# Substitutions at the interface of a minibinder and a DUF1795 protein

Target, a DUF1795 domain-containing protein from Mesorhizobium: MRRIVLAFACILCSTALVQPKPWQHFGVKEFGFIFDVPPGFALSQRSDQGAAFEGERRAFLAVWGARLGKASFEAEIEHRMMQDEKDGWRLTYRRLTPKWASYSGIKEGQIRYVRAIKVCADRAALFTINYSRDEKVPYDPIVVGMVRSLRAEGC

Starting minibinder, 93 residues: DKEMEEIEKLLRELLSDPRDQMLFFEVLFTMRKRVSPKAKKAFAKFLRAVKRNRGGGKAAIAKDFEKAVEKAGLSEEDEKILRSYARMILSRQ

Computed backbone of the complex, before any changes:
Amino acid sequence: MRRIVLAFACILCSTALVQPKPWQHFGVKEFGFIFDVPPGFALSQRSDQGAAFEGERRAFLAVWGARLGKASFEAEIEHRMMQDEKDGWRLTYRRLTPKWASYSGIKEGQIRYVRAIKVCADRAALFTINYSRDEKVPYDPIVVGMVRSLRAEGC
Amino acid sequence: DKEMEEIEKLLRELLSDPRDQMLFFEVLFTMRKRVSPKAKKAFAKFLRAVKRNRGGGKAAIAKDFEKAVEKAGLSEEDEKILRSYARMILSRQ
Repeated sequence: MRRIVLAFACILCSTALVQPKPWQHFGVKEFGFIFDVPPGFALSQRSDQGAAFEGERRAFLAVWGARLGKASFEAEIEHRMMQDEKDGWRLTYRRLTPKWASYSGIKEGQIRYVRAIKVCADRAALFTINYSRDEKVPYDPIVVGMVRSLRAEGC
Repeated sequence: DKEMEEIEKLLRELLSDPRDQMLFFEVLFTMRKRVSPKAKKAFAKFLRAVKRNRGGGKAAIAKDFEKAVEKAGLSEEDEKILRSYARMILSRQ
């Protein structure tokens, strides 16, 4: 008869107790969008259109909706890019389509990443995240997750 | 806390255009987390001046704010932050 000896179960129990923190569901029904807030970001400010969240090391996330009015989605996003450039951001990546846009830039050791989607024909939903250039590698998958989570709901 | 409540109230009035939503959140975050109490007081005074003179007097407001910043005994970093956001807010008026 072979007896199996269980060893080192304590190490596995320690690793099993560390679970990834969940992303928080967020949405603004009036603007018809949903979004997931990454772990480590806490609500800091609200408005009629959305909210801002604070992360570690002064990371900053805002998510909101806006009516397009008579502007096209592309014209609205081009205006936002130009305003960021006037405010000192050097844009290093940009993609703009009729239904979505993404751009990023650098200012004073910070990265800004912006994602926008067209929602309900007459709205846009956006997020903007600022984080340190030194944290680009850990933030890359977080940004991908946020981009995937920003969606229309309830038009 | 009282200062931040006043700053928020003034910013809701001065940055009420939905296009300014990012600047609204960014200014509040910066005033809450990055600047001294003296800097917050100077910035609140600036916002009150902008409200009083809506539709005119931008150059005079900017000049008066620059002088107020010089007198406030602020760090070099706080002065830079305040000048930058004051310029951004005035450009939206």

The site was a set of target strands carrying the aromatics Phe60 and Trp64 among polar residues such as Gln45, Arg112 and Thr128. Binder helix 2 lay across these strands, with further contacts from helix 1, the intervening loop and helix 5.

All structures and binding outcomes here were computed, not measured. Each variant was built on the incumbent, the best design so far, and its substitutions were carried forward only if it did better.

## Helices 1 and 2 against the strands

With E8N, the target was predicted to be held about equally tightly. Glu8, in binder helix 1, hydrogen-bonded to target Gln45, and Asn8 did the same, so that bond apparently needed no negative charge.

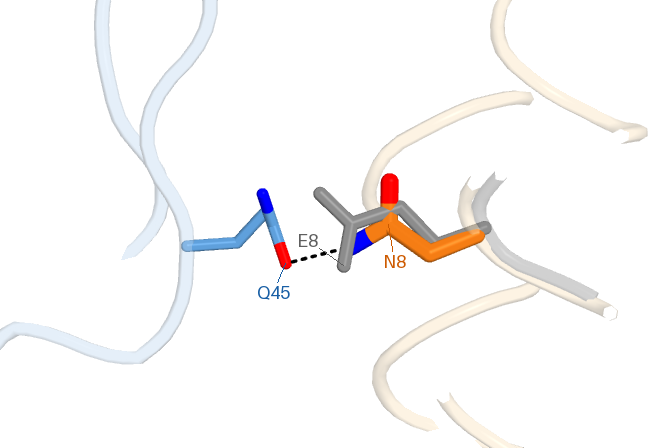
E8N beside target Gln45, with the old side chain gray, the new one orange and target residues blue. The close-ups each come from a single predicted structure, whose polar contacts are dashed; the text follows the consensus of the predictions, so the two can differ.

The M22Q variant was a stronger predicted binder and became the incumbent. Met22, in helix 2, had rested against target Phe60, Trp64, Arg112 and Thr128. Gln22 kept the Trp64 and Thr128 contacts and added a hydrogen bond to Thr128, while binder Glu26 settled against Phe60. Glutamine has roughly the reach of methionine, and its amide probably suited a spot where a hydroxyl sits beside aromatic rings.

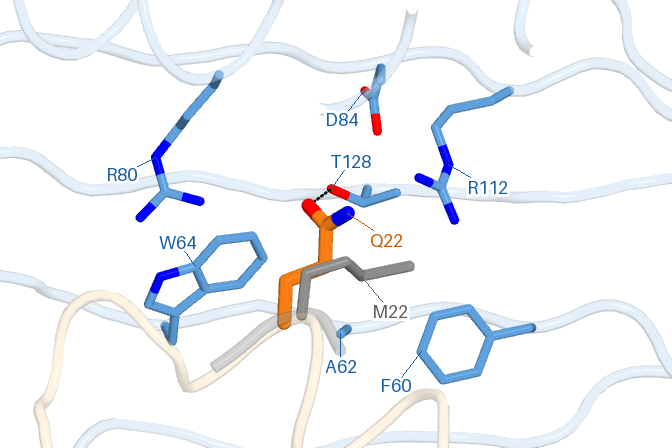
M22Q among target Phe60, Trp64, Arg112 and Thr128.

The L28I variant's modelled affinity seemed about the same as the incumbent's. Both isomers leaned on target Gln45 from helix 2, so moving the branch point apparently mattered little.

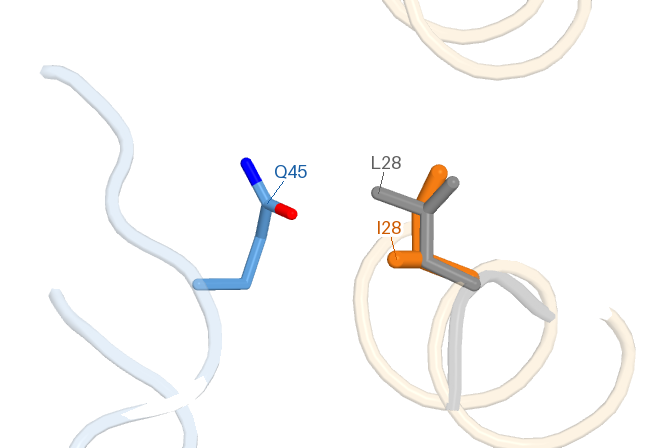
L28I next to target Gln45.

Once F29K was introduced, the predicted interaction weakened sharply. Phe29, in helix 2, had covered target Glu54, Arg58, Ala59 and Phe60. Lys29 packed only against Glu54, though it hydrogen-bonded to the backbone of Arg58 and Ala59. Elsewhere, binder Glu26 gained a hydrogen bond to target Asn130, while binder Arg12 and Phe25 lost hold of target Arg46. The new polar bonds presumably could not replace the ring's broad packing surface.

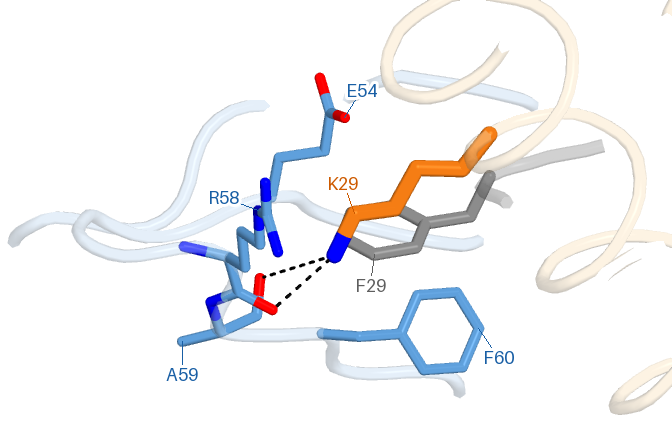
F29K with target Glu54, Arg58, Ala59 and Phe60.

With E26K and K80N together, the target was expected to be held more weakly. In helix 2, Lys26 still touched target Phe60 but lacked the salt bridge from Glu26 to target Arg112. In helix 5, Asn80 gave up the bridge from Lys80 to target Glu108 and found no stable partner. Losing complementary charges was the likely cause, though the cost could not be divided between the substitutions.

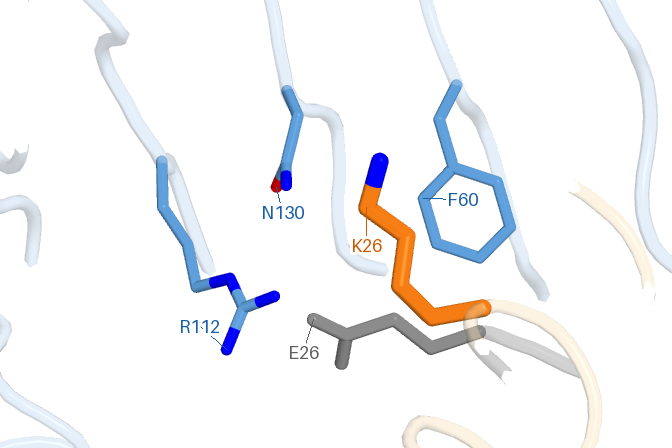
E26K near target Phe60, Arg112 and Asn130.

The E26T variant was a far weaker predicted binder than the incumbent. Short, neutral Thr26 only grazed target Phe60 and Arg112, and a new hydrogen bond from binder Gln22 to target Asp84 did not compensate. Glutamate probably served twice here, with its methylenes against the ring and its carboxylate paired with the arginine. Lysine had preserved the first role, whereas threonine filled neither.

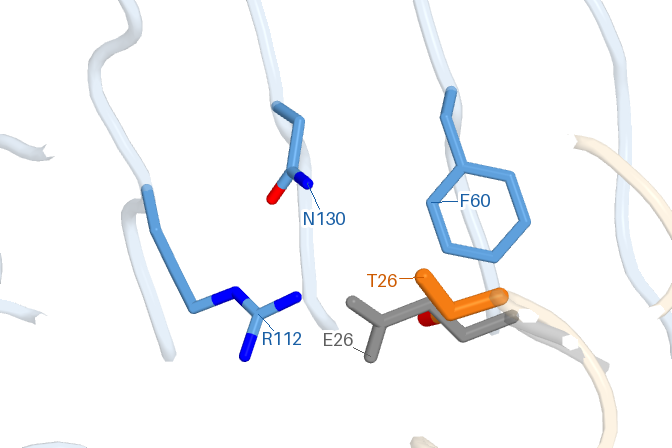
E26T near target Phe60, Arg112 and Asn130.

The L28F variant's computed affinity appeared lower than the incumbent's. Phe28 still lay against target Gln45, but binder Arg32 lost its hydrogen bond to that residue. Binder Gln22 also lost its bond to target Thr128, and binder Lys33 its packing against target Glu54. Since isoleucine had been tolerated, the bulkier ring may have nudged helix 2 out of place.

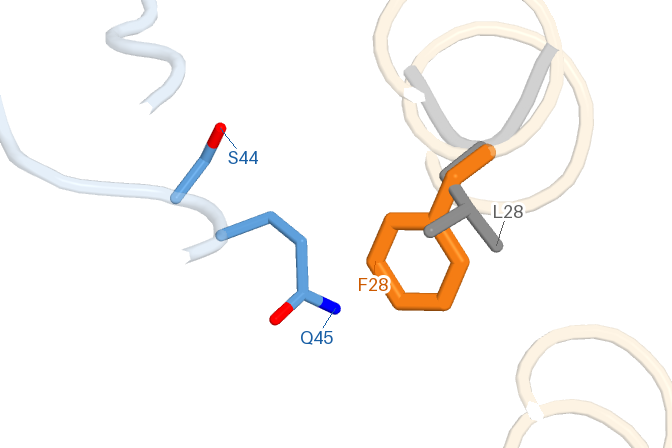
L28F beside target Ser44 and Gln45.

## The loop and helix 5

Once P18S and M88Q were introduced, the modelled interaction strengthened, and both joined M22Q in the incumbent. Pro18, in the binder loop, had only skimmed target Gln49, Trp64 and Ala66. Ser18 sat against Ala66 and hydrogen-bonded to the backbone of target Arg67. Its neighbour Arg19 gained contact with Arg67 but lost a salt bridge to target Glu76. In helix 5, Gln88 touched target Asp87 as Met88 had. The loop showed the clearer structural change, but this pair alone could not assign the credit.

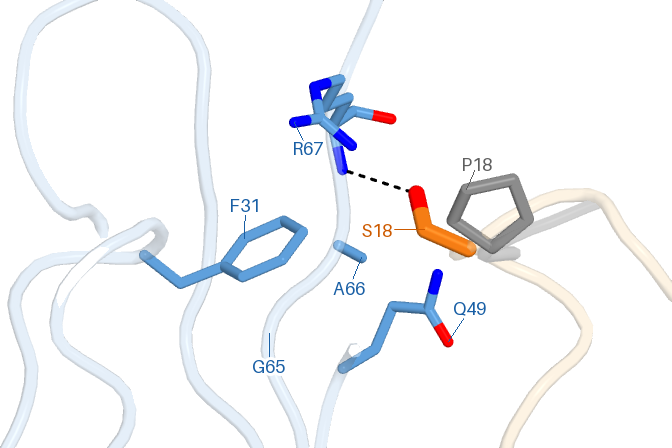
P18S with target Gln49, Gly65, Ala66 and Arg67.

With S84E, the predicted hold on the target was about as tight as before. Ser84, in helix 5, had scarcely reached target Lys107. Glu84 formed a salt bridge with it but also came close to target Glu108, so attraction and repulsion may have cancelled.

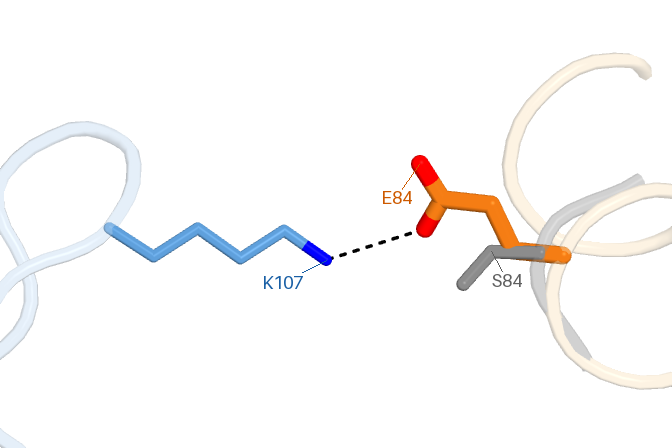
S84E facing target Lys107.

## The start of helix 2 and the adjoining loop

The variant combining E8S and F25I was a much weaker predicted binder than the incumbent. Phe25, in helix 2, had spread over target Gln45 to Ser47, Gly50 to Ala52, Phe60 and Ala62. Ile25 reached only Ala52, Phe60 and Ala62, and Ser8 dropped the hydrogen bond to Gln45. Binder Arg12 and Gln21 lost their bonds to target Arg46 and Ser47, respectively, and binder Ser18 its packing against target Ala66. Glycine and alanines leave a low surface that probably suits a flat ring better than a branched chain, although neither substitution was tested alone.

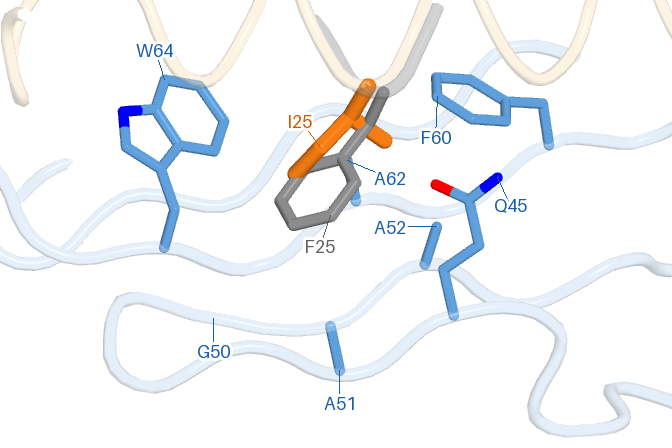
F25I over target Gln45, Gly50, Ala51, Ala52, Phe60 and Ala62.

For Q22R with A59K, modelled affinity seemed level with the incumbent's. Arg22 preserved the packing against target Trp64 and Thr128 and the hydrogen bond to Thr128. It added a salt bridge to target Asp84, perhaps offset by the nearby positive charges of target Arg80 and Arg112. Binder position 59, in helix 4, made no lasting target contact as either residue.

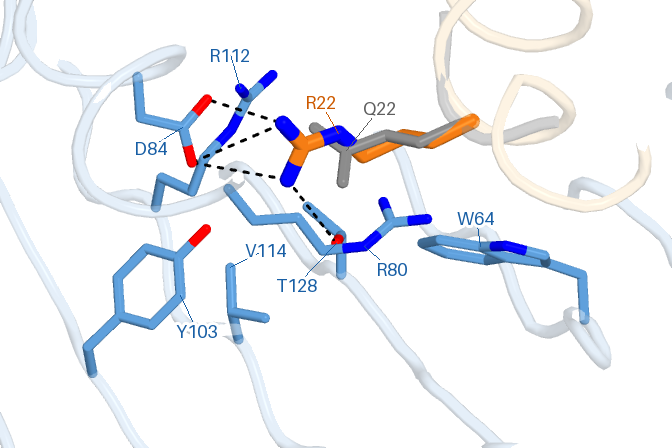
Q22R among target Trp64, Arg80, Asp84, Arg112 and Thr128.

After F24L was introduced, the predicted interaction persisted at about the same strength. Phe24, in helix 2, had merely brushed target Gln45, Arg46 and Ser47, and Leu24 had no consistent contact. Target Gln45 exchanged hydrogen bonds with binder Glu8 and Arg32 for one with Arg12, among other shifts. Unlike its neighbour Phe25, this ring looked peripheral.

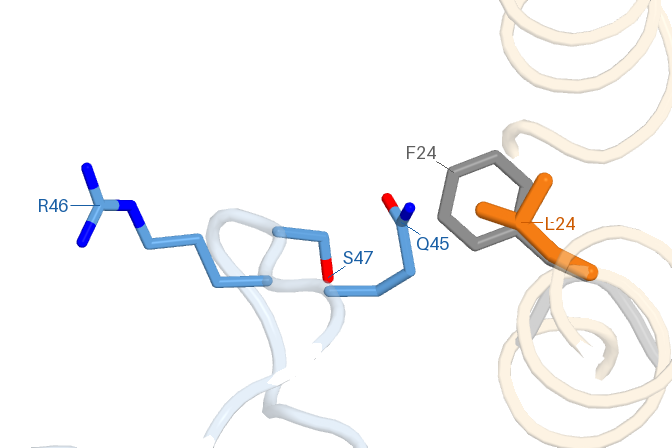
F24L near target Gln45, Arg46 and Ser47.

With S18A, the target was predicted to be held less tightly. Ala18 still touched target Ala66, but the hydrogen bond to the target's Arg67 backbone vanished, as did the packing of binder Arg19 against Arg67. Alanine is serine without the hydroxyl, which suggested that this group helped anchor the loop.

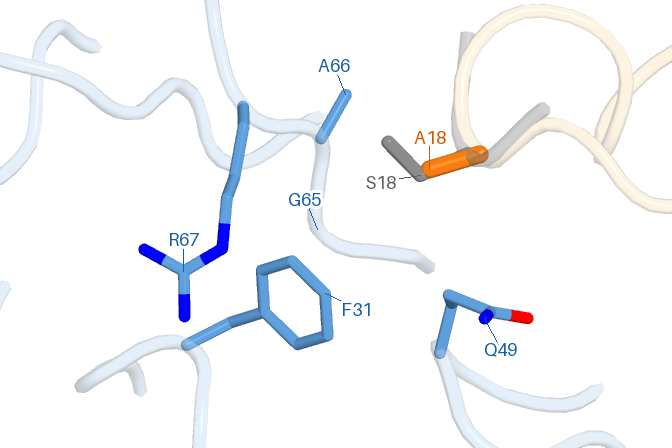
S18A with target Gly65, Ala66 and Arg67.

The variant carrying Q22W and R92S was a weaker computed binder than the incumbent. Trp22 spread across target Phe60, Ala62, Trp64, Arg112, Thr128 and Asn130, but made no hydrogen bond to Thr128. Binder Glu26 came off Phe60, and binder Phe29 and Arg19 came off target Arg58 and Arg67, respectively. In helix 5, Ser92 lost the faint contact between Arg92 and target Gln83. The indole may have won its packing at its neighbours' expense, though R92S could also have contributed.

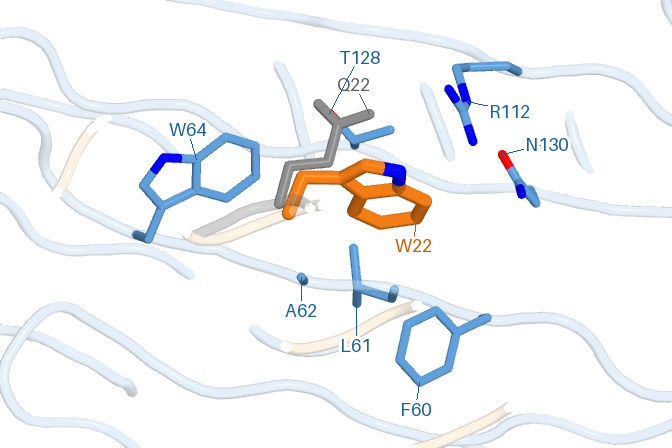
Q22W among target Phe60, Ala62, Trp64, Arg112, Thr128 and Asn130.

## The flanks of helices 2 and 5

For L28V with S84E, predicted affinity appeared to match the incumbent's. The smaller Val28 still reached target Gln45, which gained contacts with binder Arg12 and Phe24 and lost its bond to Arg32. Glu84 again paired with target Lys107 close to Glu108, consistent with the same trade between charges.

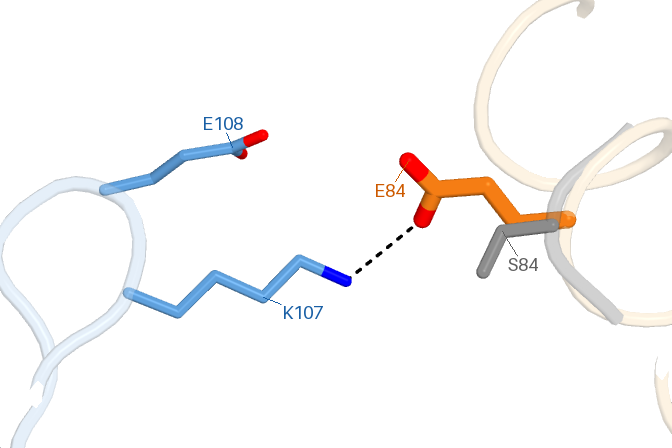
S84E beside target Lys107 and Glu108.

Once F24S and K33R were in place, the modelled interaction stayed about as strong. Ser24 had no stable contact, again suggesting that the ring there was dispensable. Further along helix 2, Arg33 kept the packing and salt bridge that Lys33 had made with target Glu54, and its backbone hydrogen-bonded to target Arg58. Binder Arg12, Gln21 and Phe25 lost contacts with target Arg46, Gln49 and Ala62, respectively, at no evident net cost.

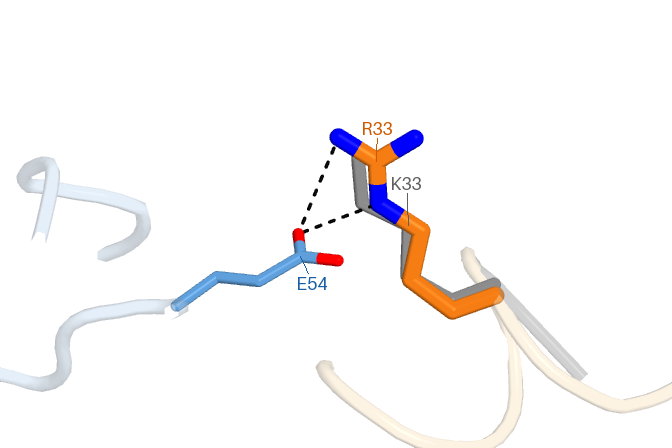
K33R facing target Glu54.

With R87N and S91T, the target was expected to be held about as firmly. In helix 5, binder position 87 exchanged a glancing contact with target Asp87 for one with Lys86, and position 91 lost its slight touch on target Gln83. Both probably lay too far out to matter much.

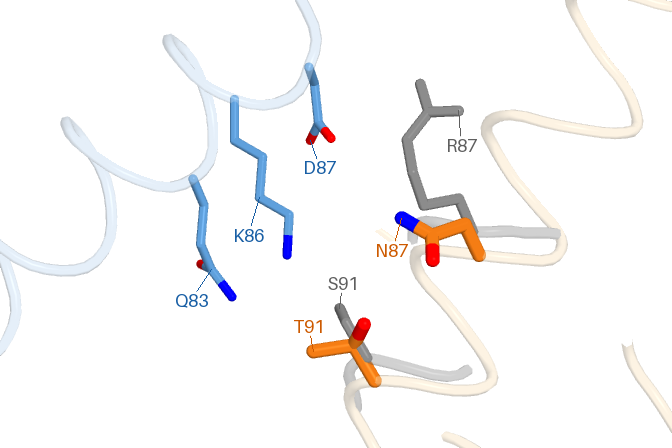
R87N and S91T near target Gln83, Lys86 and Asp87.

## The whole interface

The best design carried P18S, M22Q and M88Q. Its predicted binding was far better than the starting design's, and its interface was modelled with confidence.

Final sequence: DKEMEEIEKLLRELLSDSRDQQLFFEVLFTMRKRVSPKAKKAFAKFLRAVKRNRGGGKAAIAKDFEKAVEKAGLSEEDEKILRSYARQILSRQ

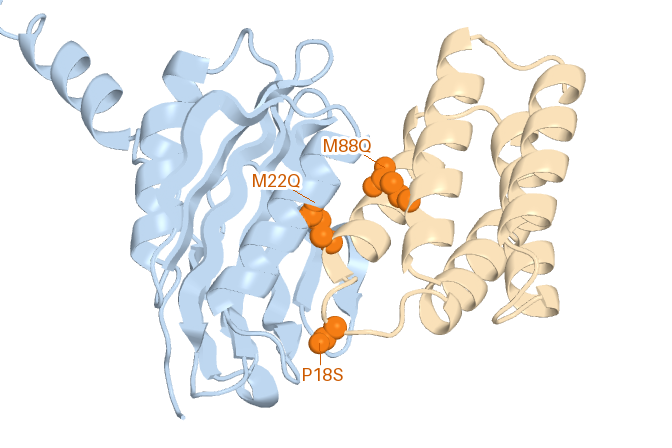
The final complex, with the target pale blue, the binder pale orange and side chains that differ from the start as orange spheres.

The predictions favored a binder whose helix 2 laid Phe25 and Phe29 on the target strands, with Glu26 reaching both target Phe60 and Arg112. At binder position 22 they preferred a long polar side chain able to hydrogen-bond to target Thr128, and at 18 a serine bonded to the target's Arg67 backbone. Position 28 accepted leucine, isoleucine or valine, and 33 accepted lysine or arginine opposite target Glu54. Binder Lys80 and Gln88 were retained, although their separate contributions were untested, while positions 24, 84, 87 and 91 tolerated the changes tried.

The predictions argued against lysine at 29, threonine at 26, phenylalanine at 28 and alanine at 18. Less certainly, because they came in paired substitutions, they also disfavored isoleucine at 25, lysine at 26 and tryptophan at 22. New salt bridges brought no predicted gain where the added charge also sat beside a like charge on the target.